# Nanobody edits at the surface of TonB

The target is the energy transducer TonB from Methylococcaceae, possibly a single domain of the protein. The site consists mostly of β-strands, with some adjoining loops.

Target sequence: MSRVEPRYPFRAAARGIEGWVEIDITVSPAGTVSDARVVDASPEGIFDRAALEAIRQWRFKPAFRDGRAVEQQATQIVRFRLKKRR

Starting nanobody: QVQLQESGGGLVQAGGSLRLSCAAAGRTSLIYSVGWFRQAPGKEREFVGTMFLDDGKTYYADSVKGRFIISRDNAKNTVYLQMNSLKPEDTAVYYCAAAATREGTILQRRYWGQGTQVTVSS

Computed backbone of the complex, before any changes:
């Protein structure tokens, strides 16, 4: 499994805005994301694109049924947090 | 693998308060977040607020900020929604929902409670 870190939207970072995006995904038998759809987010519309762009590049461990790799339906929450540095 | 049970709904006058509970059972150590959603008749389900369990951070819809507070009791595997200064437009069925990691993977799945009715009279 590998994850691509989402790019933090510049305007959100400048304003100190944090949040999350919930994405329904389809994981192919090969472990790739074959479909991704935002189902909830807070704040609305701020992090959606960044989360989708990242998750489409994620790779997951394949699931098996009867020795064959299968498609999986799942959800994934992608958080956007600003680390405090002091 | 996770079961959620809401409680605490009821009838309350405008300006009043109510506390909802979301009790979790099953593989509760896998829960990543617990959120609250609501649905009024004829309307789409609306996000109310959520708590991420790893750091305790909470996020709220603008319509409830400053009036609703999410808290938790880890010993009881329960998350609460304290609803203050209630308005008639808060009338809805309230649902708790958890996102939990599936066993054997990092993929998540959403689990929903059955809902509890909150009615705010003027």
């Amino acid at each position: 499994m590998s994850r691509v870190e989402p790019r933090y939207p510049f305007r959100a970072a400048a304003r100190g805005i944090e949040g999350w995006v919930e994405i329904d995904i389809t994981v192919s038998p090969a472990g790739t994301v074959s479909d991704a759809r935002v189902v909830d987010a807070s704040p609305e519309g701020i992090f959606d694109r960044a989360a989708l762009e990242a998750i489409r590049q994620w790779r997951f461990k394949p699931a098996f049924r009867d020795g064959r790799a299968v498609e999986q339906q799942a959800t994934q929450i992608v958080r956007f947090r600003l680390k405090k540095r002091r | 693998q996770v079961q959620l049970q809401e409680s605490g709904g009821g009838l309350v006058q405008a300006g009043g308060s109510l506390r909802l509970s979301c009790a979790a059972a099953g593989r509760t150590s896998l829960i990543y977040s617990v959120g609250w959603f609501r649905q009024a008749p004829g309307k789409e389900r609306e996000f109310v607020g959520t708590m991420f369990l790893d750091d305790g951070k909470t996020y709220y819809a603008d319509s409830v900020k400053g009036r609703f507070i999410i808290s938790r009791d880890n010993a009881k595997n329960t998350v609460y929604l304290q609803m203050n200064s209630l308005k008639p437009e808060d009338t809805a069925v309230y649902y708790c929902a958890a996102a939990a990691t599936r066993e054997g993977t990092i993929l998540q799945r959403r689990y929903w409670g059955q809902g509890t009715q909150v009615t705010v009279s003027s």

All structures and binding effects described here are computed, not measured. Numbering is sequential along each chain rather than by an antibody scheme. Each step edits the nanobody and is compared with the parent sequence, the best design up to that point.

## The surface around target W20 and I77

Step 1 is F52V/A99T. In CDR2, F52 rests against target W20, I77 and R79, while A99 in CDR3 only grazes I77. The pair is predicted to diminish binding sharply, and no reliable complex emerges. Valine may be too small to replace the ring, although the edits cannot be separated.

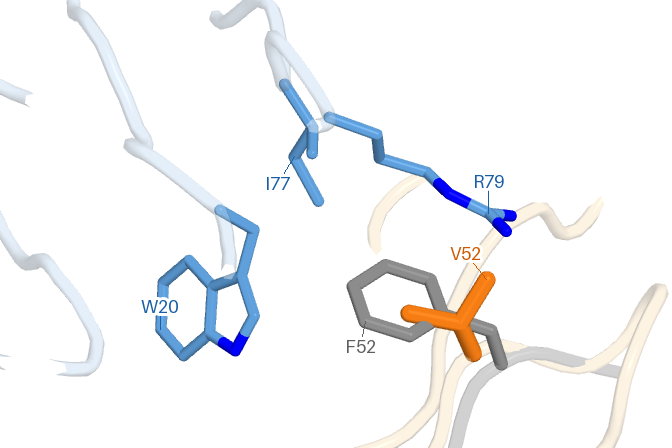
F52V beside target W20, I77 and R79, with the old side chain gray, the new one orange and target residues blue. Each close-up shows one of several predicted models, with close polar atoms joined by dashes; a bond that most other predictions lack is treated as absent in the text.

Step 2, Y32I/F52L, replaces the CDR1 tyrosine lying on target I77 and the same CDR2 phenylalanine. The calculation strongly disfavors it and finds no convincing placement. Both replacements are hydrophobic, so ring size or shape may matter here.

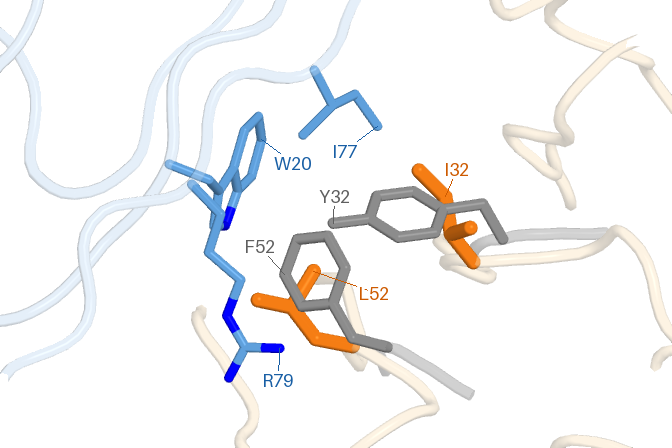
Y32I/F52L with target W20, I77 and R79.

## CDR3 and its target partners

Step 3 is R102H/R110E. R102 hydrogen-bonds to the backbone of target Q73, and R110 lies against target E22 in a salt bridge. Affinity is expected to be greatly reduced, and the binding mode becomes uncertain. E110 would probably repel E22, but H102 may also contribute.

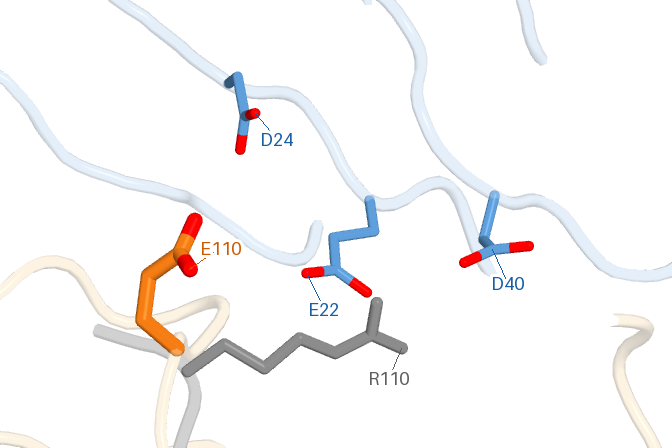
R110E, laid onto the parent's pose, with target E22, D24 and D40.

In step 4, I106L alters a residue nestled against target M1 and F60. It is predicted to diminish binding. Leucine merely brushes M1 and Q76 and leaves F60, suggesting that its branching fits less well.

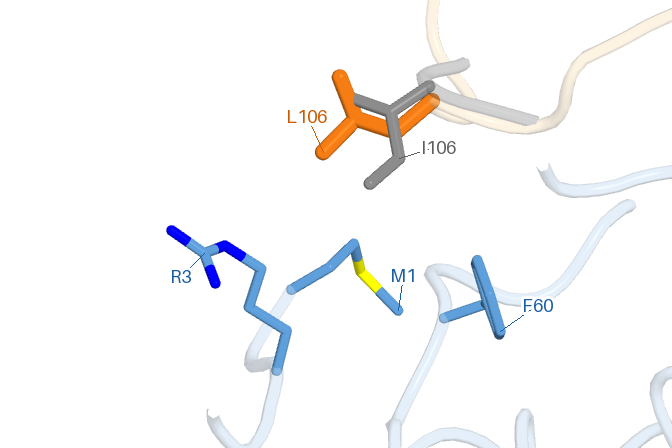
I106L with target M1, R3 and F60.

Step 5, R110A, removes the side chain paired with target E22. This is heavily disfavored by the calculation, with no dependable model of the complex. Since alanine adds no repulsion, losing the arginine's interaction appears costly in itself.

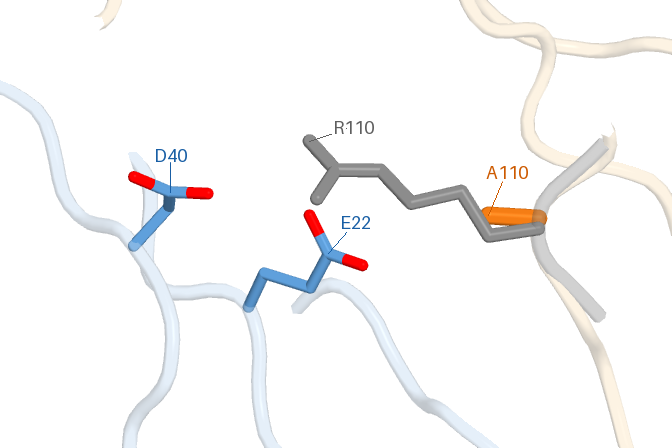
R110A, laid onto the parent's pose, with target E22 and D40.

Step 6 makes R102K at the hydrogen bond to target Q73. The edit is expected to reduce affinity greatly and leaves the placement unresolved. Positive charge alone seems insufficient to replace arginine in this parent sequence.

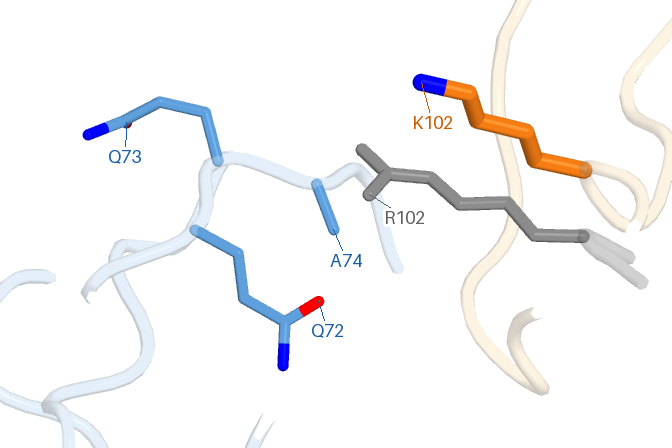
R102K with target Q72, Q73 and A74.

Step 7 is I106P/Q108F. I106 contacts target M1 and F60. Q108 pairs backbone to backbone with target T75, lies against T75 and Q76, and hydrogen-bonds to the I77 backbone. The calculation favors the pair, which becomes the parent sequence. P106 keeps M1 and F60 and adds a backbone hydrogen bond to Q76. F108 retains the T75 pairing and covers T75, Q76 and I77. Broader packing and a stiffer loop may outweigh the lost hydrogen bonds, including those from binder Y59 to R79 and binder R102 to Q73, but neither edit can be credited alone.

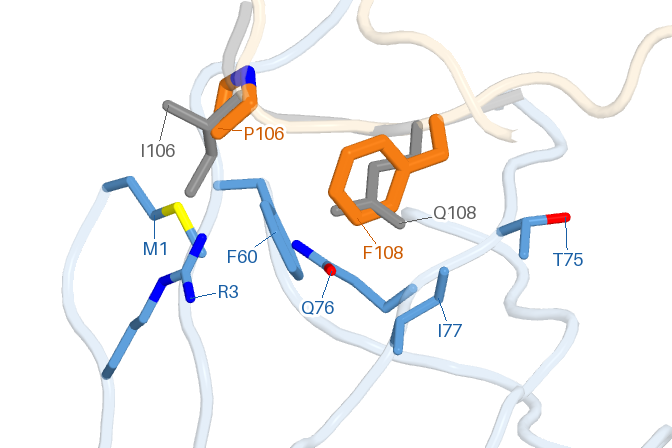
I106P/Q108F with target M1, F60, T75, Q76 and I77.

## CDR2 and the target's arginines

Step 8, D55G, removes a carboxylate that forms salt bridges with target R79 and R81. It is predicted to diminish binding severely, and no credible complex results. The lost charge pairing is the likely cause, perhaps compounded by glycine's flexibility.

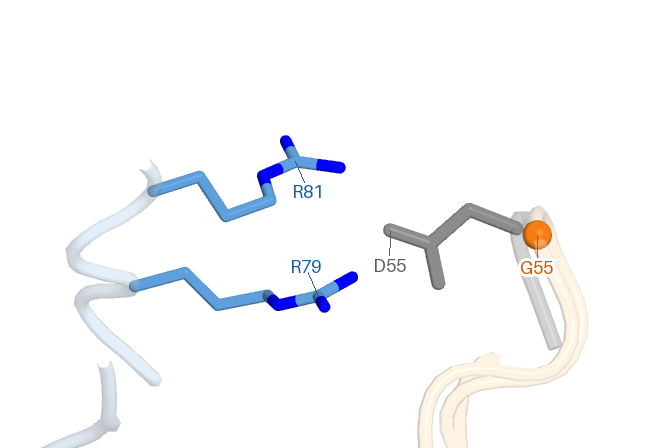
D55G, laid onto the parent's pose, with target R79 and R81.

Step 9 makes F52L alone, where the ring meets target W20, I77 and R79. A large reduction in affinity is expected, and the nanobody has no settled position. Leucine probably cannot reproduce the broad, flat surface that phenylalanine offers these residues.

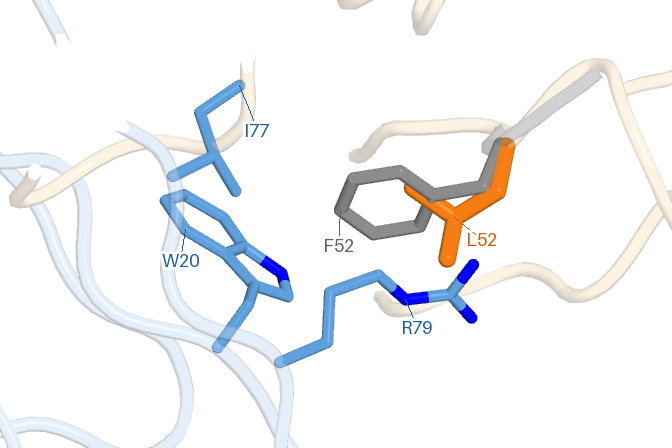
F52L, laid onto the parent's pose, with target W20, I77 and R79.

Step 10 is D54E/P106R. D54 now pairs with target R79 and R81, while P106 touches M1 and F60 and bonds to Q76. Predicted binding is essentially unchanged, and the parent sequence stays. E54 keeps only R81. R106 retains M1 and the Q76 bond but leaves F60 and approaches the like-charged target R3. Binder Y32 stops packing against R79, while binder R102 gains a hydrogen bond to Q72, which may offset some losses.

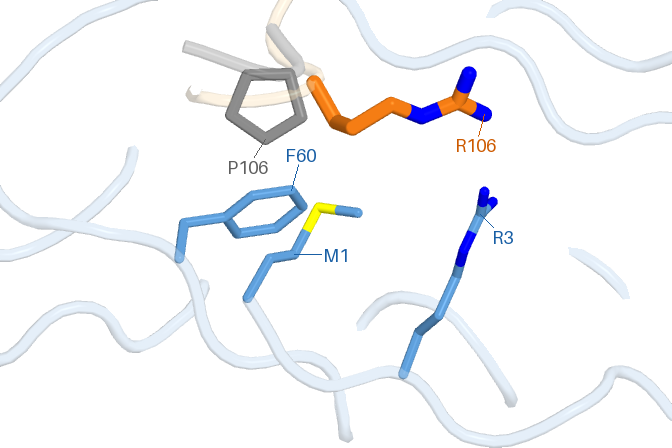
P106R with target M1, R3 and F60.

## Along the target strand from Q72 to I77

Step 11, A99L, enlarges a residue that scarcely reaches target I77. It is predicted to boost binding and is carried forward. Leucine contacts E22, T75 and I77, apparently filling space that alanine leaves empty.

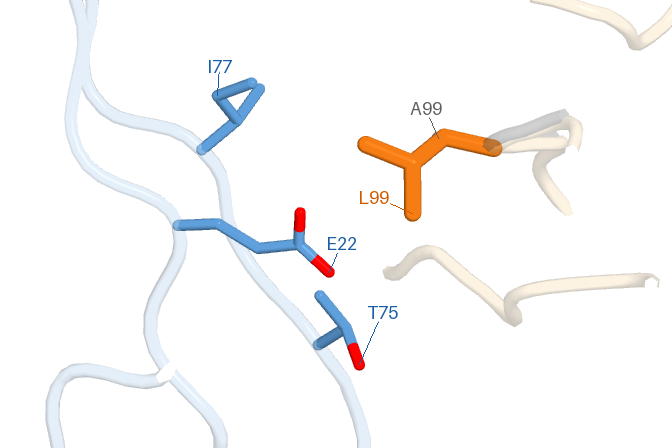
A99L with target E22, T75 and I77.

In step 12, R102I replaces an arginine that now only skims target Q72. The edit is expected to enhance affinity and joins the parent sequence. Isoleucine touches Q72 and A74 only lightly, and framework F37 regains contact with target D40. These contacts hardly explain the gain, though with the Q73 bond already gone, arginine may have little left to contribute.

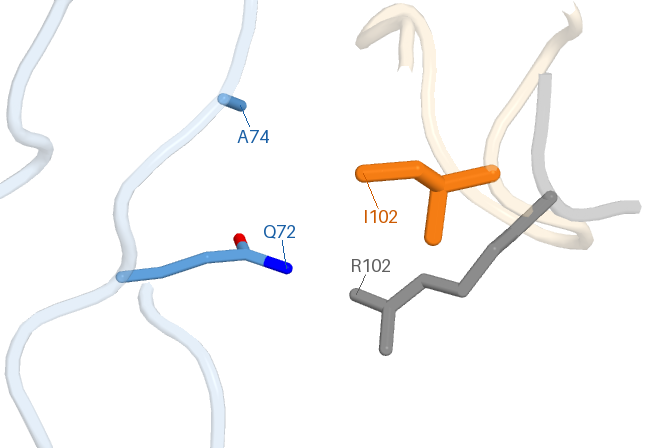
R102I with target Q72 and A74.

Step 13 is D55T/F108L, changing the partner of target R79 and R81 and the ring covering T75, Q76 and I77. The calculation disfavors it. T55 makes only glancing contact with the arginines. L108 keeps the backbone pairing but loses Q76, and binder F37 leaves D40. Lost charge, reduced packing or both could be responsible.

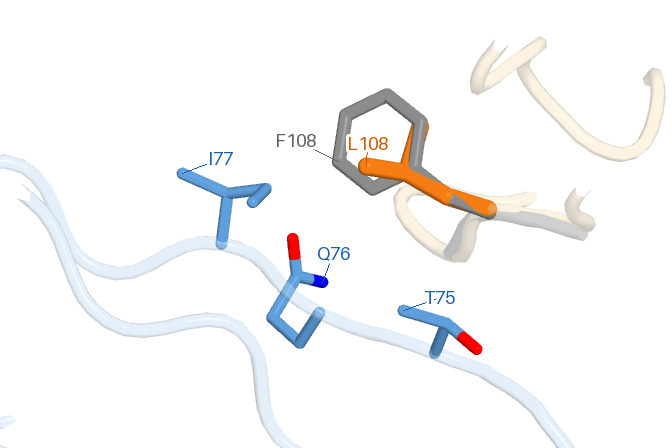
F108L with target T75, Q76 and I77.

Step 14, L107R/F108S, replaces the leucine against target F60 and A74 and its neighbor along T75 to I77. It is predicted to diminish binding drastically, with no trustworthy arrangement of the chains. Polar side chains probably suit these packing positions poorly, although their separate effects are unknown.

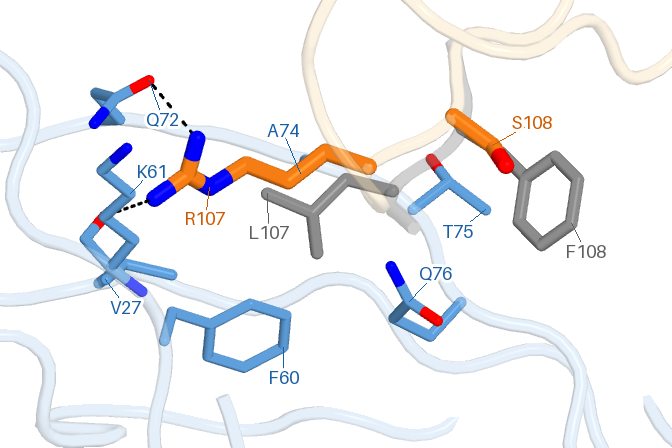
L107R/F108S with target V27, F60, A74, T75 and Q76.

## Contacts at target W20, F60 and E22

Step 15 is F52L/Y59E. F52 meets target W20, I77 and R79, and Y59 lies over G19 and W20. The pair is strongly disfavored by the calculation and yields no well-defined complex. F52L alone has a similar effect in step 9, so little can be inferred about Y59E.

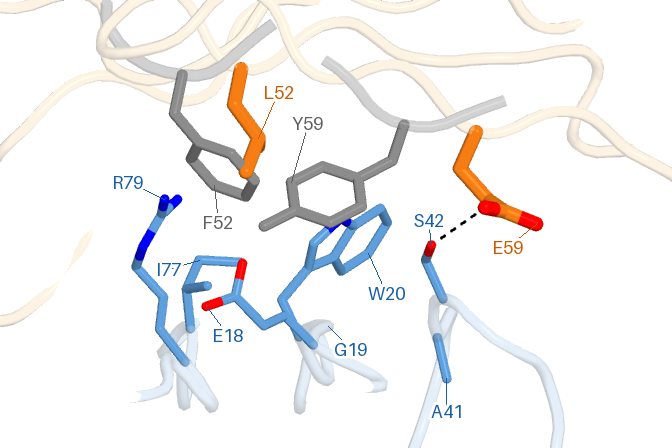
F52L/Y59E with target E18, G19, W20, I77 and R79.

Step 16, L107V, shortens the side chain against target F60 and A74. Affinity is expected to be reduced. Valine still touches both, though binder F37 loses D40. The shorter residue may fill this hydrophobic patch less completely.

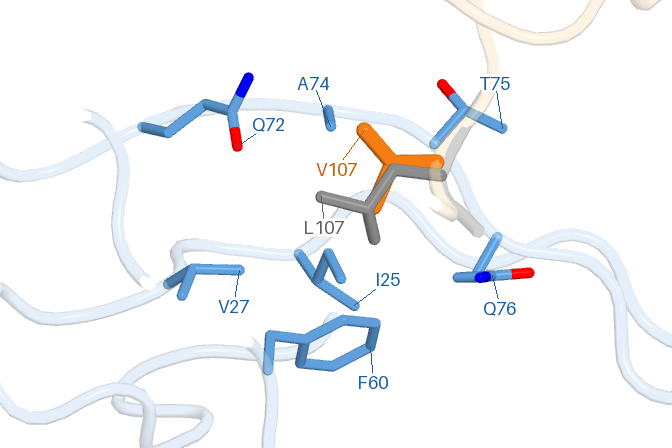
L107V with target I25, V27, F60 and A74.

In step 17, L99V trims the residue contacting target E22, T75 and I77. The calculation is about neutral, and L99 is retained. Valine touches only I77, binder Y32 loses a hydrogen bond to R79, and binder F108 leaves I77. A new salt bridge from binder R110 to target D40 may compensate.

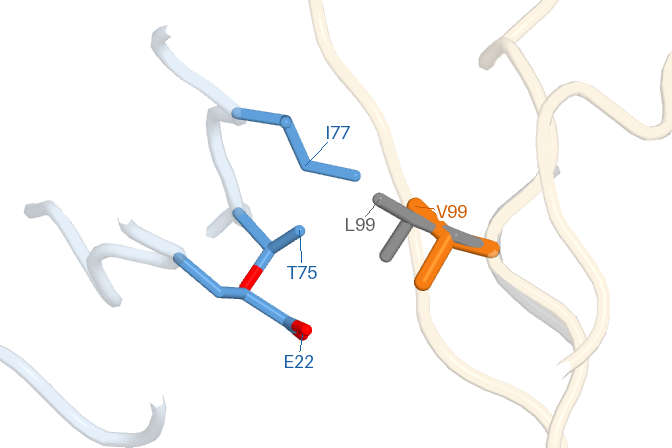
L99V with target E22, T75 and I77.

Step 18 is Y32W/P106K. Y32 lies against target I77 and R79 and hydrogen-bonds to the latter, while P106 contacts M1, F60 and Q76. The combination is predicted to diminish binding greatly. W32 makes no consistent contact, K106 keeps only the backbone bond to Q76, and binder F37 loses D40. Since positive charge at 106 is tolerated in step 10, tryptophan may be the larger problem, but neither edit is isolated.

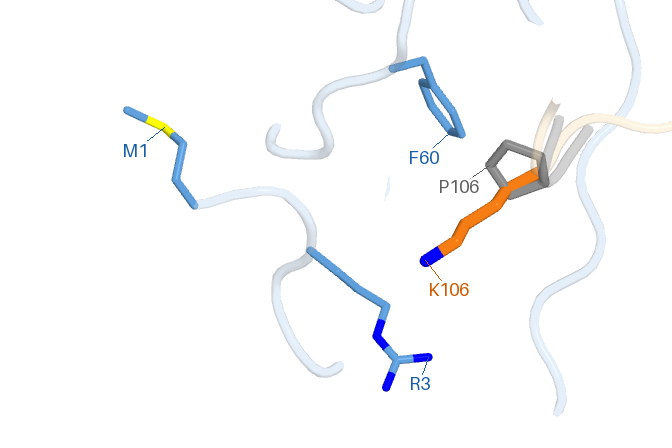
P106K with target M1, R3 and F60.

Step 19, R110H, again changes the salt-bridge partner of target E22. It is expected to reduce affinity. Histidine hydrogen-bonds to E22 and touches T75, while binder F37 leaves D40. This mostly neutral side chain seems to replace the charge pair only in part.

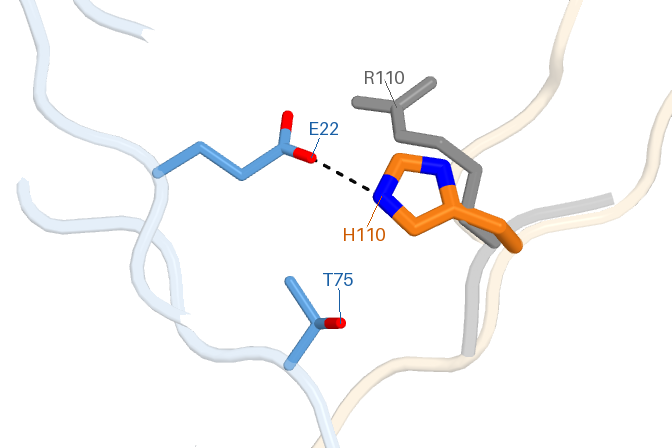
R110H with target E22 and T75.

## The interface as a whole

The best design carries A99L/R102I/I106P/Q108F, all in CDR3. The calculation strongly favors it over the starting nanobody and models its interface with confidence.

Final sequence: QVQLQESGGGLVQAGGSLRLSCAAAGRTSLIYSVGWFRQAPGKEREFVGTMFLDDGKTYYADSVKGRFIISRDNAKNTVYLQMNSLKPEDTAVYYCAALATIEGTPLFRRYWGQGTQVTVSS

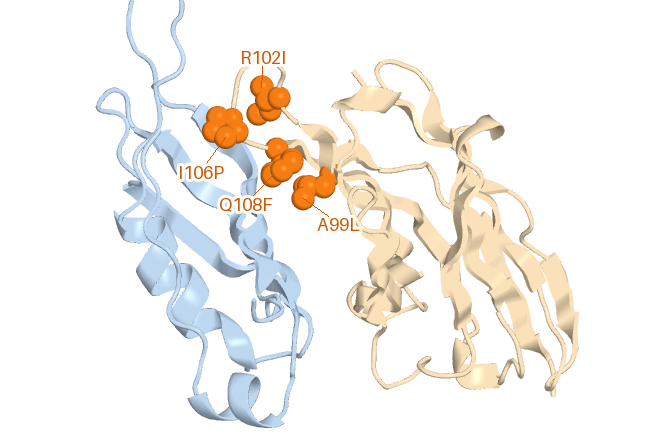
The final complex, with the target pale blue, the binder pale orange and side chains that differ from the start as orange spheres.

The predictions favor hydrophobic packing flanked by complementary charges. In CDR2, they favor aromatic F52 against target W20, I77 and R79, and acidic D55 facing R79 and R81. Binder Y32, D54 and Y59 support this region in the model, although none is tested alone.

In CDR3, they favor leucine or valine at 99 against target I77, leucine at 107 against F60 and A74, and arginine at 110 opposite E22. P106 and F108 are favored together, combining packing with backbone hydrogen bonds to Q76 and T75. With that pair and L99 present, isoleucine is preferred to arginine at 102.

The changes to avoid, on these predictions, are smaller aliphatic residues at 52, loss of charge at 55 or 110, and combined polar replacements at 107 and 108. Even conservative edits such as I106L, L107V and R102K are disfavored where tested, suggesting that this target needs the right shape as well as the right chemistry.